Mutating a minibinder against a Knr4/Smi1-like protein

The target is a Knr4/Smi1-like domain-containing protein from Bacillales.

Target sequence: MDRKEYIKNVFEAYYARYNQVTEEGFCRWMRPDVPDDMKVADIDEEWSRWKLIPSIVSQEDVAALEEEFGLNFPEWYKAFISTYHHYFDVIPEQGIDEPFHRIKDMYNPLLCKLGYLPFSWDTEYGKIRCIDLQESLDEEKCGIYEIDHEILFEMDEENTERNELKESLIFLYPNFKTYFDHTFLGRA

Starting binder sequence: MTISEKLDEFYRNFYDEFGDELDEEQRERIERHQERFQEIVRLAGDDPEELRRRLRRLMRRIRKAGPRADLADLYINAAGRLVQKGINALP

A model of the two together, with the target as the first chain:
């Protein structure tokens, strides 16, 4: 199975759908700090046509990120963060300039110490999503969970145990690939 | 056509072409955001500055709240762009 090829095909299909629906193609509202290199052309105000940009992230870059988190990432997640640059904010974004900036902002010493990989943060609704990497040796059985960020930030980093943390987690998806498919294809 | 009428036409055309591909959750998101776009237009009237202000606030919320990049997200973003184009056409 070629995971990067699958991810590439899904992104390309999603972008192609915009070309079917709108005269302007894949045009999205952008926050002011998205780099010009992401844009095919400015249209007006905060609206621009986005490029599909192959990632320059290497296996060594991913390995360094794994070391920083103290975790071994799922293969699907590694493929996802090394295939395309994009600014889909909550998913998370993998920008051109600092592709891991948002991912690093989600580092949480309690979660990572307990074997949970934080990978998504909805700051408006206060939800952090993570993968329970200790749930199974098989990444297809490592679930995606959500926790309220205020609850997480108030937990005692030194004394919270896995069973206590789990009481605050809400199950969302059975694995990262299911999360990805739901996110881009809308299928569970 | 008014911005409201263009939004309704886009809604119908999108469902005619893609309705069979949507699940119930996606339909609910489309409905909710279609109502939000129509509300912005109703509350702001033909005031371009008020429309821009309300649209910008809604688009920021949509980007931060939505974890998905699916057909419902495509609809919602395209509808927002349609409102922006309507604002640009006002005197």
């Amino acid at each position: 199975m070629d995971r990067k090829e699958y991810i590439k095909n899904v992104f390309e299909a999603y972008y192609a759908r915009y070309n079917q629906v709108t005269e302007e193609g894949f045009c999205r509202w952008m926050r002011p700090d998205v780099p010009d290199d992401m844009k095919v052309a400015d249209i007006d105000e905060e609206w621009s046509r986005w490029k599909l940009i192959p990632s320059i992230v290497s296996q060594e870059d991913v390995a360094a990120l794994e070391e920083e988190f103290g975790l071994n990432f799922p293969e699907w997640y590694k493929a996802f963060i090394s295939t395309y640059h994009h600014y889909f904010d909550v998913i998370p974004e993998q920008g051109i300039d600092e592709p891991f900036h948002r991912i690093k902002d989600m580092y949480n010493p309690l979660l990572c110490k307990l074997g949970y990989l934080p990978f998504s943060w909805d700051t408006e609704y206060g939800k952090i999503r993570c993968i329970d990497l200790q749930e199974s040796l098989d990444e297809e059985k490592c679930g995606i969970y959500e926790i309220d960020h205020e609850i997480l930030f108030e937990m005692d980093e030194e004394n919270t145990e896995r069973n206590e943390l789990k009481e605050s987690l809400i199950f969302l998806y059975p694995n990262f690939k299911t999360y990805f498919d739901h996110t881009f294809l809308g299928r569970a | 056509m008014t911005i409201s009428e263009k939004l309704d036409e886009f809604y119908r055309n999108f469902y005619d072409e893609f309705g069979d591909e949507l699940d119930e959750e996606q339909r609910e998101r489309i409905e909710r955001h279609q109502e939000r776009f129509q509300e912005i237009v109703r509350l702001a009237g033909d005031d371009p500055e008020e429309l821009r202000r309300r649209l910008r606030r809604l688009m920021r919320r949509i980007r931060k709240a939505g974890p998905r990049a699916d057909l419902a997200d495509l609809y919602i973003n395209a509808a927002g762009r349609l409102v922006q184009k309507g604002i640009n056409a006002l005197p």

All structures and outcomes here are computed, and none is confirmed by experiment.

Mutating the binder's glutamate 21 to leucine and asparagine 77 to glutamine is predicted to be favorable for binding. Position 21, in helix 1, trades a salt bridge with target Arg17 for a backbone hydrogen bond with target Arg187. In helix 4, Gln77 leaves target Tyr18 and moves its hydrogen bond from the target backbone at Cys27 to Trp29. Either change could be responsible. This variant becomes the template, the best design so far and the basis for further mutations.

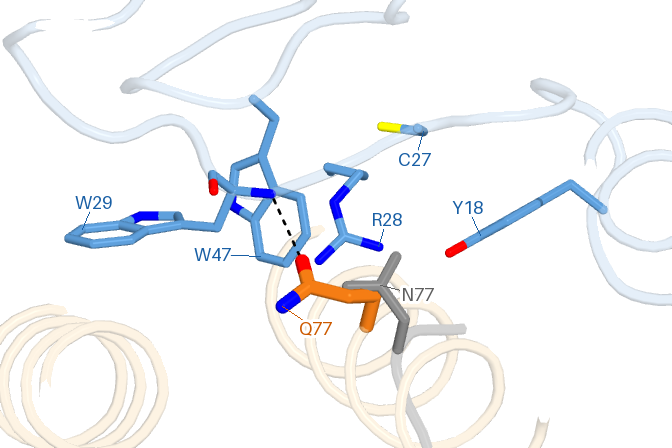
Asparagine 77 to glutamine near target Tyr18, Cys27, Arg28 and Trp29, with the old side chain gray, the new one orange and target residues blue. Only one of the repeated predictions is pictured each time, with dashes for its possible hydrogen bonds; some don't hold up in repeat predictions, and the text doesn't count them.

Given arginine 56 to aspartate and glutamine 84 to glutamate, the variant is expected to fall short of the template in binding. Asp56, in helix 3, replaces a salt bridge to target Glu46 with a like-charge encounter. Glu84 loses its hydrogen bond to target Trp47 and sits near target Asp44 and Glu46. This acidic patch probably repels the added carboxylates.

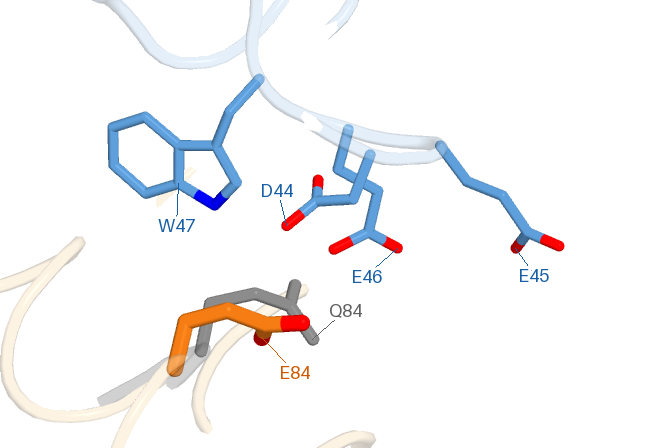
Glutamine 84 to glutamate near target Asp44, Glu46 and Trp47.

There is reason to expect that phenylalanine 10 to tyrosine with proline 67 to lysine leaves binding about the same. Tyr10 still rests against target Val21. Lys67, in the loop before helix 4, loses contact with target Phe88 but keeps the backbone hydrogen bonds to target Asp89 and Val90, which may matter more than the side chain. The template stays.

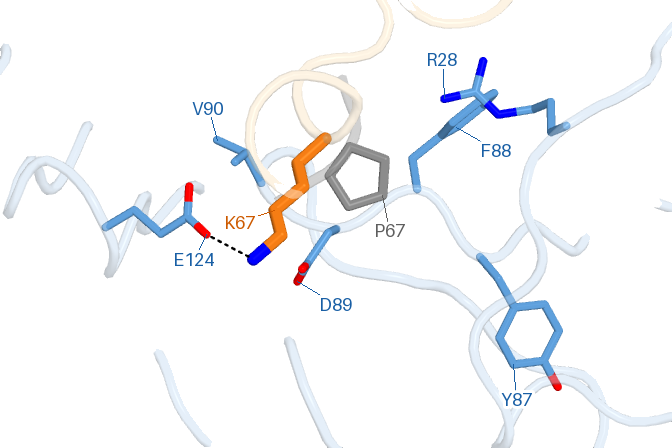
Proline 67 to lysine near target Phe88, Asp89 and Val90.

The variant with arginine 68 to serine and aspartate 70 to asparagine should bind far less tightly than the template. Ser68 gives up both a salt bridge to target Asp122 and packing against target Val90, plausibly removing an anchor for the loop. Asn70 keeps the backbone hydrogen bond to target Tyr14 and adds contact with target Thr183 and Phe184, though it may share the blame.

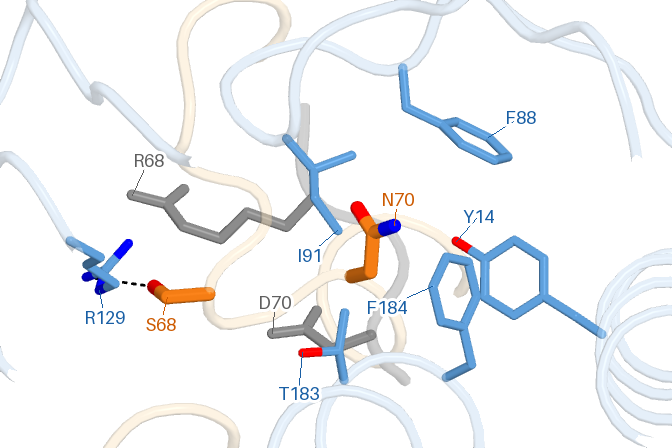
Arginine 68 to serine and aspartate 70 to asparagine near target Tyr14, Arg129, Thr183 and Phe184, with the old binder laid onto the new pose.

If the binder undergoes aspartate 20 to glutamine, leucine 21 to tyrosine, arginine 63 to isoleucine and proline 67 to lysine, its complex is predicted to form less readily. Tyr21 lies against the target's C-terminal tail, but positions 20 and 21 both lose their hydrogen bonds to Arg187 there. Ile63 loses target Pro32, and Lys67 no longer bonds to target Asp89. Since Lys67 was tolerated earlier, suspicion falls more on the other mutations.

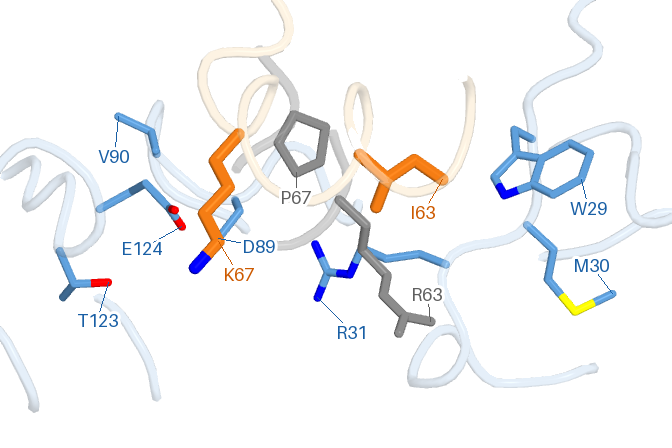
Proline 67 to lysine and arginine 63 to isoleucine near target Trp29, Arg31, Asp89 and Val90.

Leucine 21 to glutamate with glutamine 77 to aspartate is computed to be highly unfavorable for binding. Glu21 regains its salt bridge to target Arg17 at the cost of the bond to target Arg187. Asp77 pairs with target Arg28 but loses the hydrogen bond to the target backbone. These salt bridges may not repay the cost of stripping water from the charges.

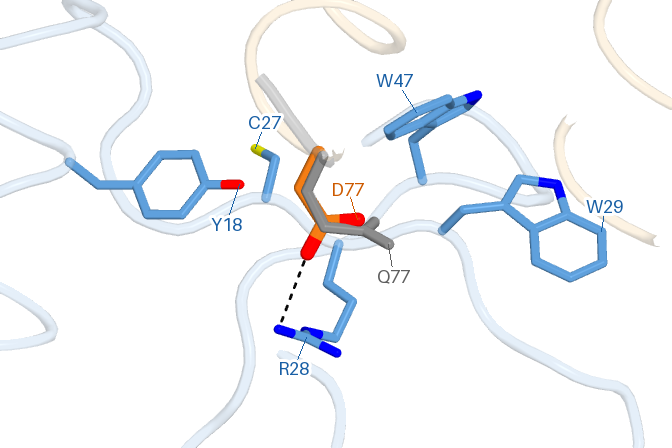
Glutamine 77 to aspartate near target Tyr18, Arg28 and Trp29.

With methionine 59 to glutamine and arginine 81 to lysine, the variant is expected to bind more weakly than the template. Met59 in helix 3 touches target Trp29 and Trp47, whereas Gln59 keeps only Trp29. Lys81 in helix 4 retains the salt bridge to target Asp44 but loses the one to target Glu24. Arginine's broad guanidinium group seems better suited to spanning these acids.

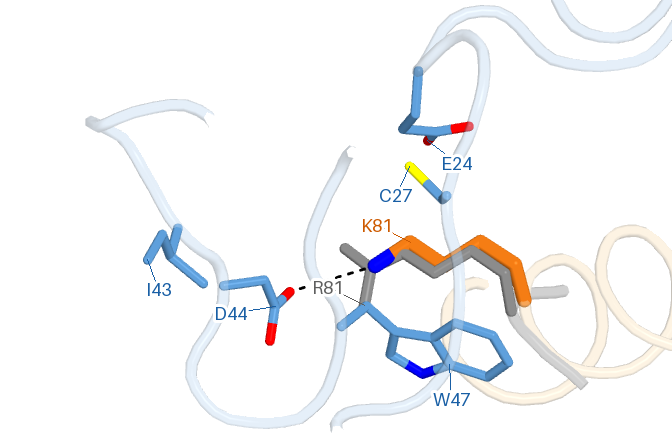
Arginine 81 to lysine near target Glu24, Asp44 and Trp47.

There is reason to expect that methionine 59 to threonine with glutamine 84 to leucine makes binding weaker. Thr59 also misses target Trp47, and Leu84 only grazes that ring, unable to hydrogen bond to it as glutamine does. Loosening the hold on this tryptophan is a likely cause.

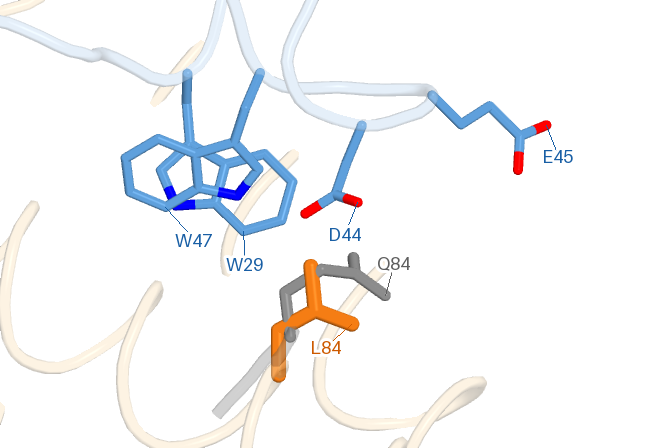
Glutamine 84 to leucine near target Asp44 and Trp47.

The variant with glutamate 17 to leucine and aspartate 73 to asparagine should bind less tightly than the template. Position 17 remains at the fringe, near target Gln20. Neutral Asn73 in helix 4 cannot keep the salt bridge with target Arg28, which is the likelier explanation.

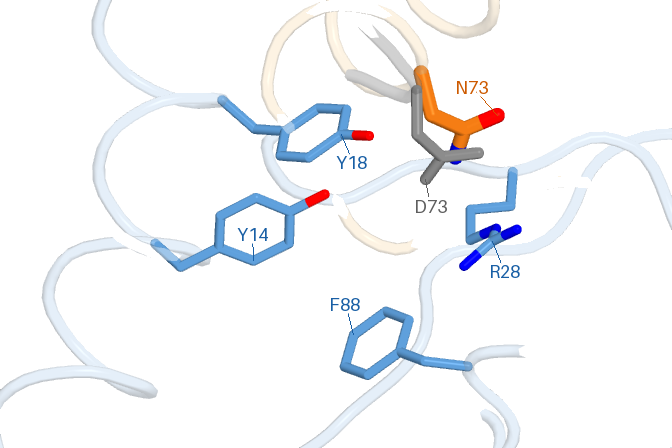
Aspartate 73 to asparagine near target Tyr18 and Arg28.

After aspartate 70 to threonine and alanine 78 to leucine, the complex is predicted to form much less readily. Thr70 adds packing on target Tyr14, Thr183 and Phe184, while Leu78 in helix 4 reaches target Tyr18 and Val21. Elsewhere, binder Asp20 loses its bond to target Arg187. The added bulk may displace the binder, though the contacts leave this unclear.

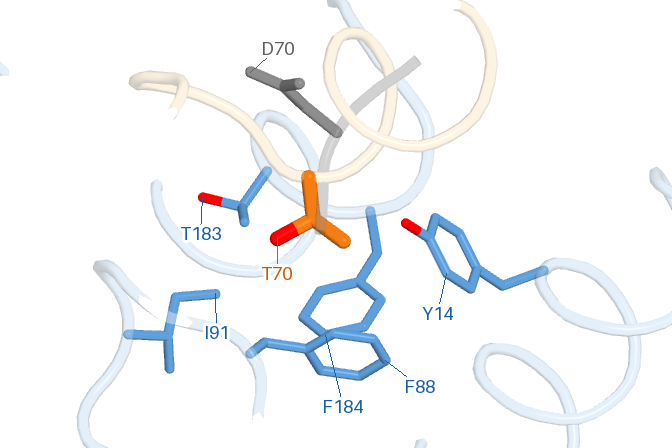
Aspartate 70 to threonine near target Tyr14, Thr183 and Phe184.

Leucine 22 to phenylalanine with leucine 74 to arginine is predicted to be strongly unfavorable for binding. Phe22, in the loop after helix 1, loses the backbone hydrogen bond to target Arg187. Leu74 nestles against target Arg17, Tyr18 and Val21, whereas Arg74 leaves that site and merely brushes target Phe26. A positive charge probably fits poorly on a largely nonpolar patch bordered by arginine.

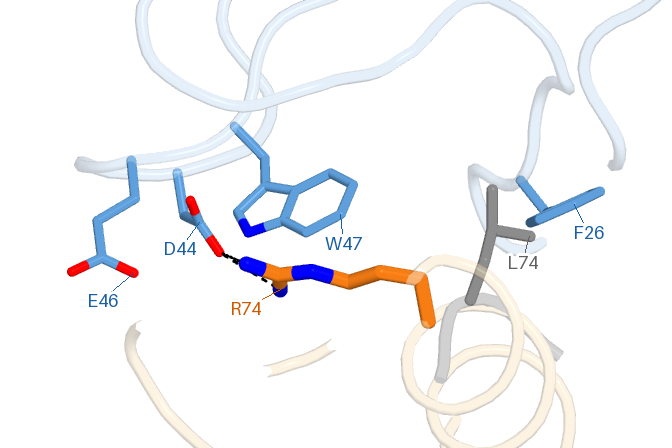
Leucine 74 to arginine near target Phe26, with the old binder laid onto the new pose.

Given tyrosine 11 to arginine and glutamine 77 to asparagine, the variant is expected to surpass the template in binding. Position 11 makes no lasting target contact with either residue. The restored Asn77 stays against target Arg28 without the bond to target Trp29, while binder Ala69 gains contact with target Ile91. These changes offer no clear explanation, but they suggest that the first improvement did not depend on Gln77. This variant becomes the template.

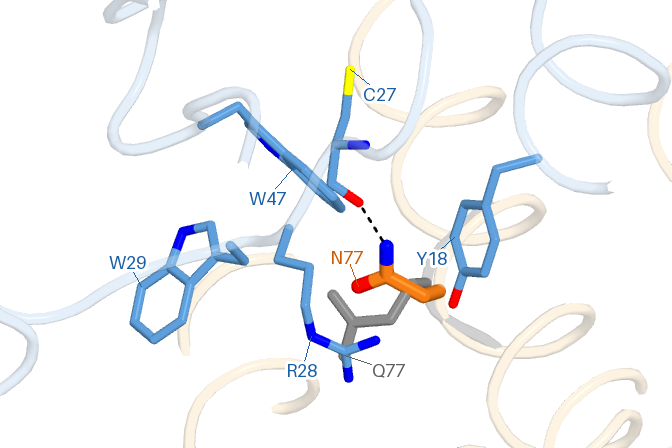
Glutamine 77 to asparagine near target Arg28 and Trp29.

There is reason to expect that leucine 71 to glutamate with arginine 81 to asparagine makes binding much weaker. Glu71, at the start of helix 4, exchanges packing on target Arg17 for a salt bridge. The short, neutral Asn81 still touches target Trp47 but forfeits the salt bridges to target Glu24 and Asp44, probably a substantial cost.

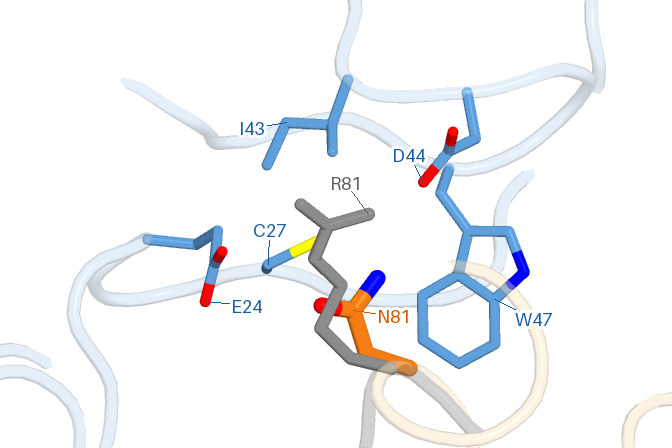
Arginine 81 to asparagine near target Glu24, Asp44 and Trp47.

The variant with alanine 69 to asparagine and arginine 81 to asparagine should bind less tightly than the template. The same salt bridges disappear at position 81. In the loop, Asn69 keeps target Tyr14 and Phe88 but loses target Ile91 and Phe184, suggesting that this hydrophobic niche suits a smaller residue. The milder decline hints that Glu71 added to the previous one.

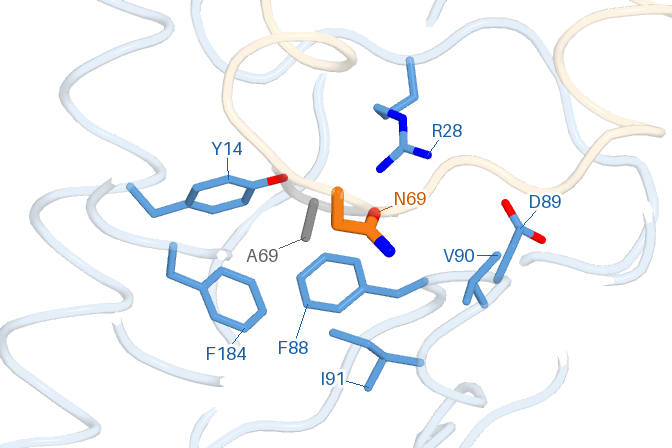
Alanine 69 to asparagine near target Tyr14, Phe88, Ile91 and Phe184.

If the binder undergoes phenylalanine 14 to methionine, leucine 21 to alanine, aspartate 73 to tryptophan and alanine 78 to isoleucine, its complex is predicted to form far less readily. Met14 and Ala21 make no lasting target contact, and Trp73 gives up the salt bridge to target Arg28. Ile78 meets target Tyr18 and Val21, as leucine did, again without a net benefit. No single cause can be separated out.

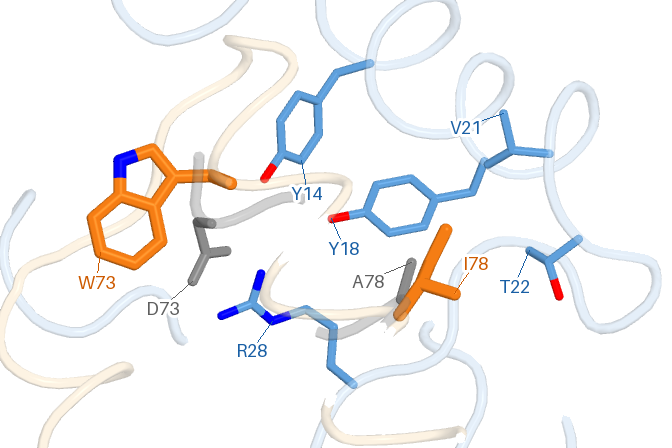
Alanine 78 to isoleucine and aspartate 73 to tryptophan near target Tyr18, Val21 and Arg28.

Leucine 22 to isoleucine with aspartate 70 to histidine is computed to be unfavorable for binding. Ile22 loses a faint contact with target Arg187. His70 lies against target Tyr14, Phe88, Thr183 and Phe184, but its backbone bond shifts from Tyr14 to Thr183, and binder residues 67 and 68 lose contacts with target Asp89 and Val90. The ring may push the loop out of position.

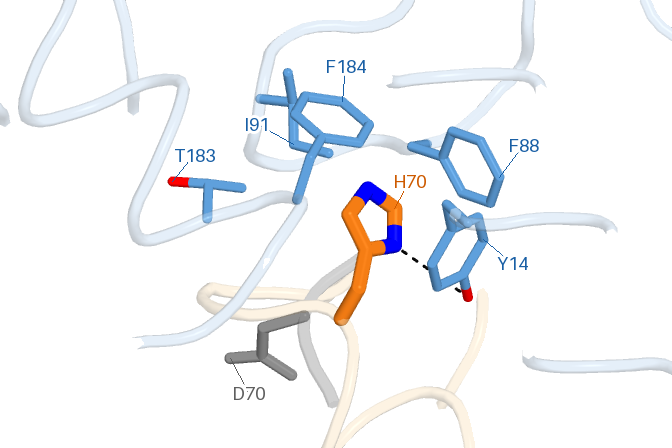
Aspartate 70 to histidine near target Tyr14, Phe88, Thr183 and Phe184.

Given valine 41 to leucine, glutamate 49 to aspartate, arginine 63 to glutamate and alanine 69 to glycine, the variant is expected to surpass the template in binding. Positions 41 and 49 have no steady target contact, and Gly69 only skims its niche. Glu63 in helix 3 keeps its packing on target Trp29 and Arg31, removes the like-charge encounter with Arg31 and forms a salt bridge with target Arg28. This charge reversal is the most plausible contributor, though it is not tested alone. The mutations are kept.

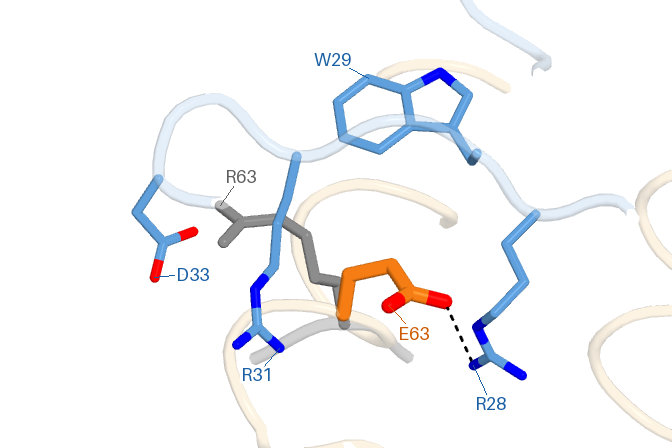
Arginine 63 to glutamate near target Arg28, Trp29 and Arg31.

This last variant is the best overall, with a confidently modelled interface and far better predicted binding than the start. It carries Arg11, Leu21, Leu41, Asp49, Glu63 and Gly69.

Final binder sequence: MTISEKLDEFRRNFYDEFGDLLDEEQRERIERHQERFQEILRLAGDDPDELRRRLRRLMRRIEKAGPRGDLADLYINAAGRLVQKGINALP

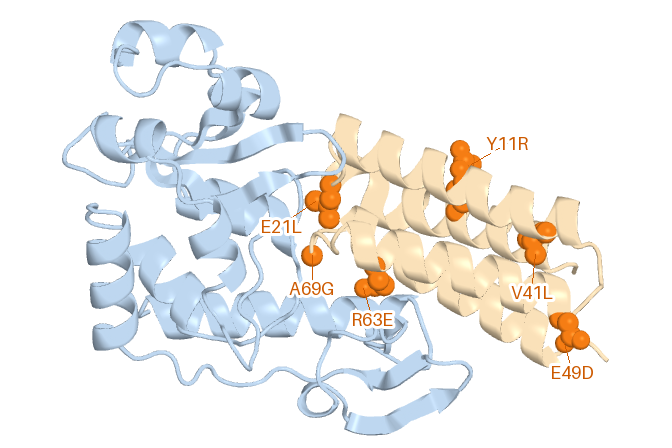
The final complex, with the target pale blue, the binder pale orange and side chains that differ from the start as orange spheres.

The predictions, all from combined mutations, favor a binder that matches the target's charges. Binder Arg56 and Arg81 serve the acidic patch of target Glu24, Asp44, Glu45 and Glu46, and binder Arg68 pairs with target Asp122. Acids at binder positions 63 and 73 suit target Arg28. The target's Trp29 and Trp47 favor a long nonpolar methionine at 59, with glutamine at 84 hydrogen bonding to Trp47. Leucines at 71 and 74 suit the target helix around Arg17, leucine at 21 suits the target's tail, and a neutral amide fits at 77.

The predictions also favor a small residue at binder position 69, aspartate at 70 and alanine at 78. They argue against extra bulk at those sites, acids facing the acidic patch, and charged residues at 21, 71, 74 or 77, even where a new salt bridge appears.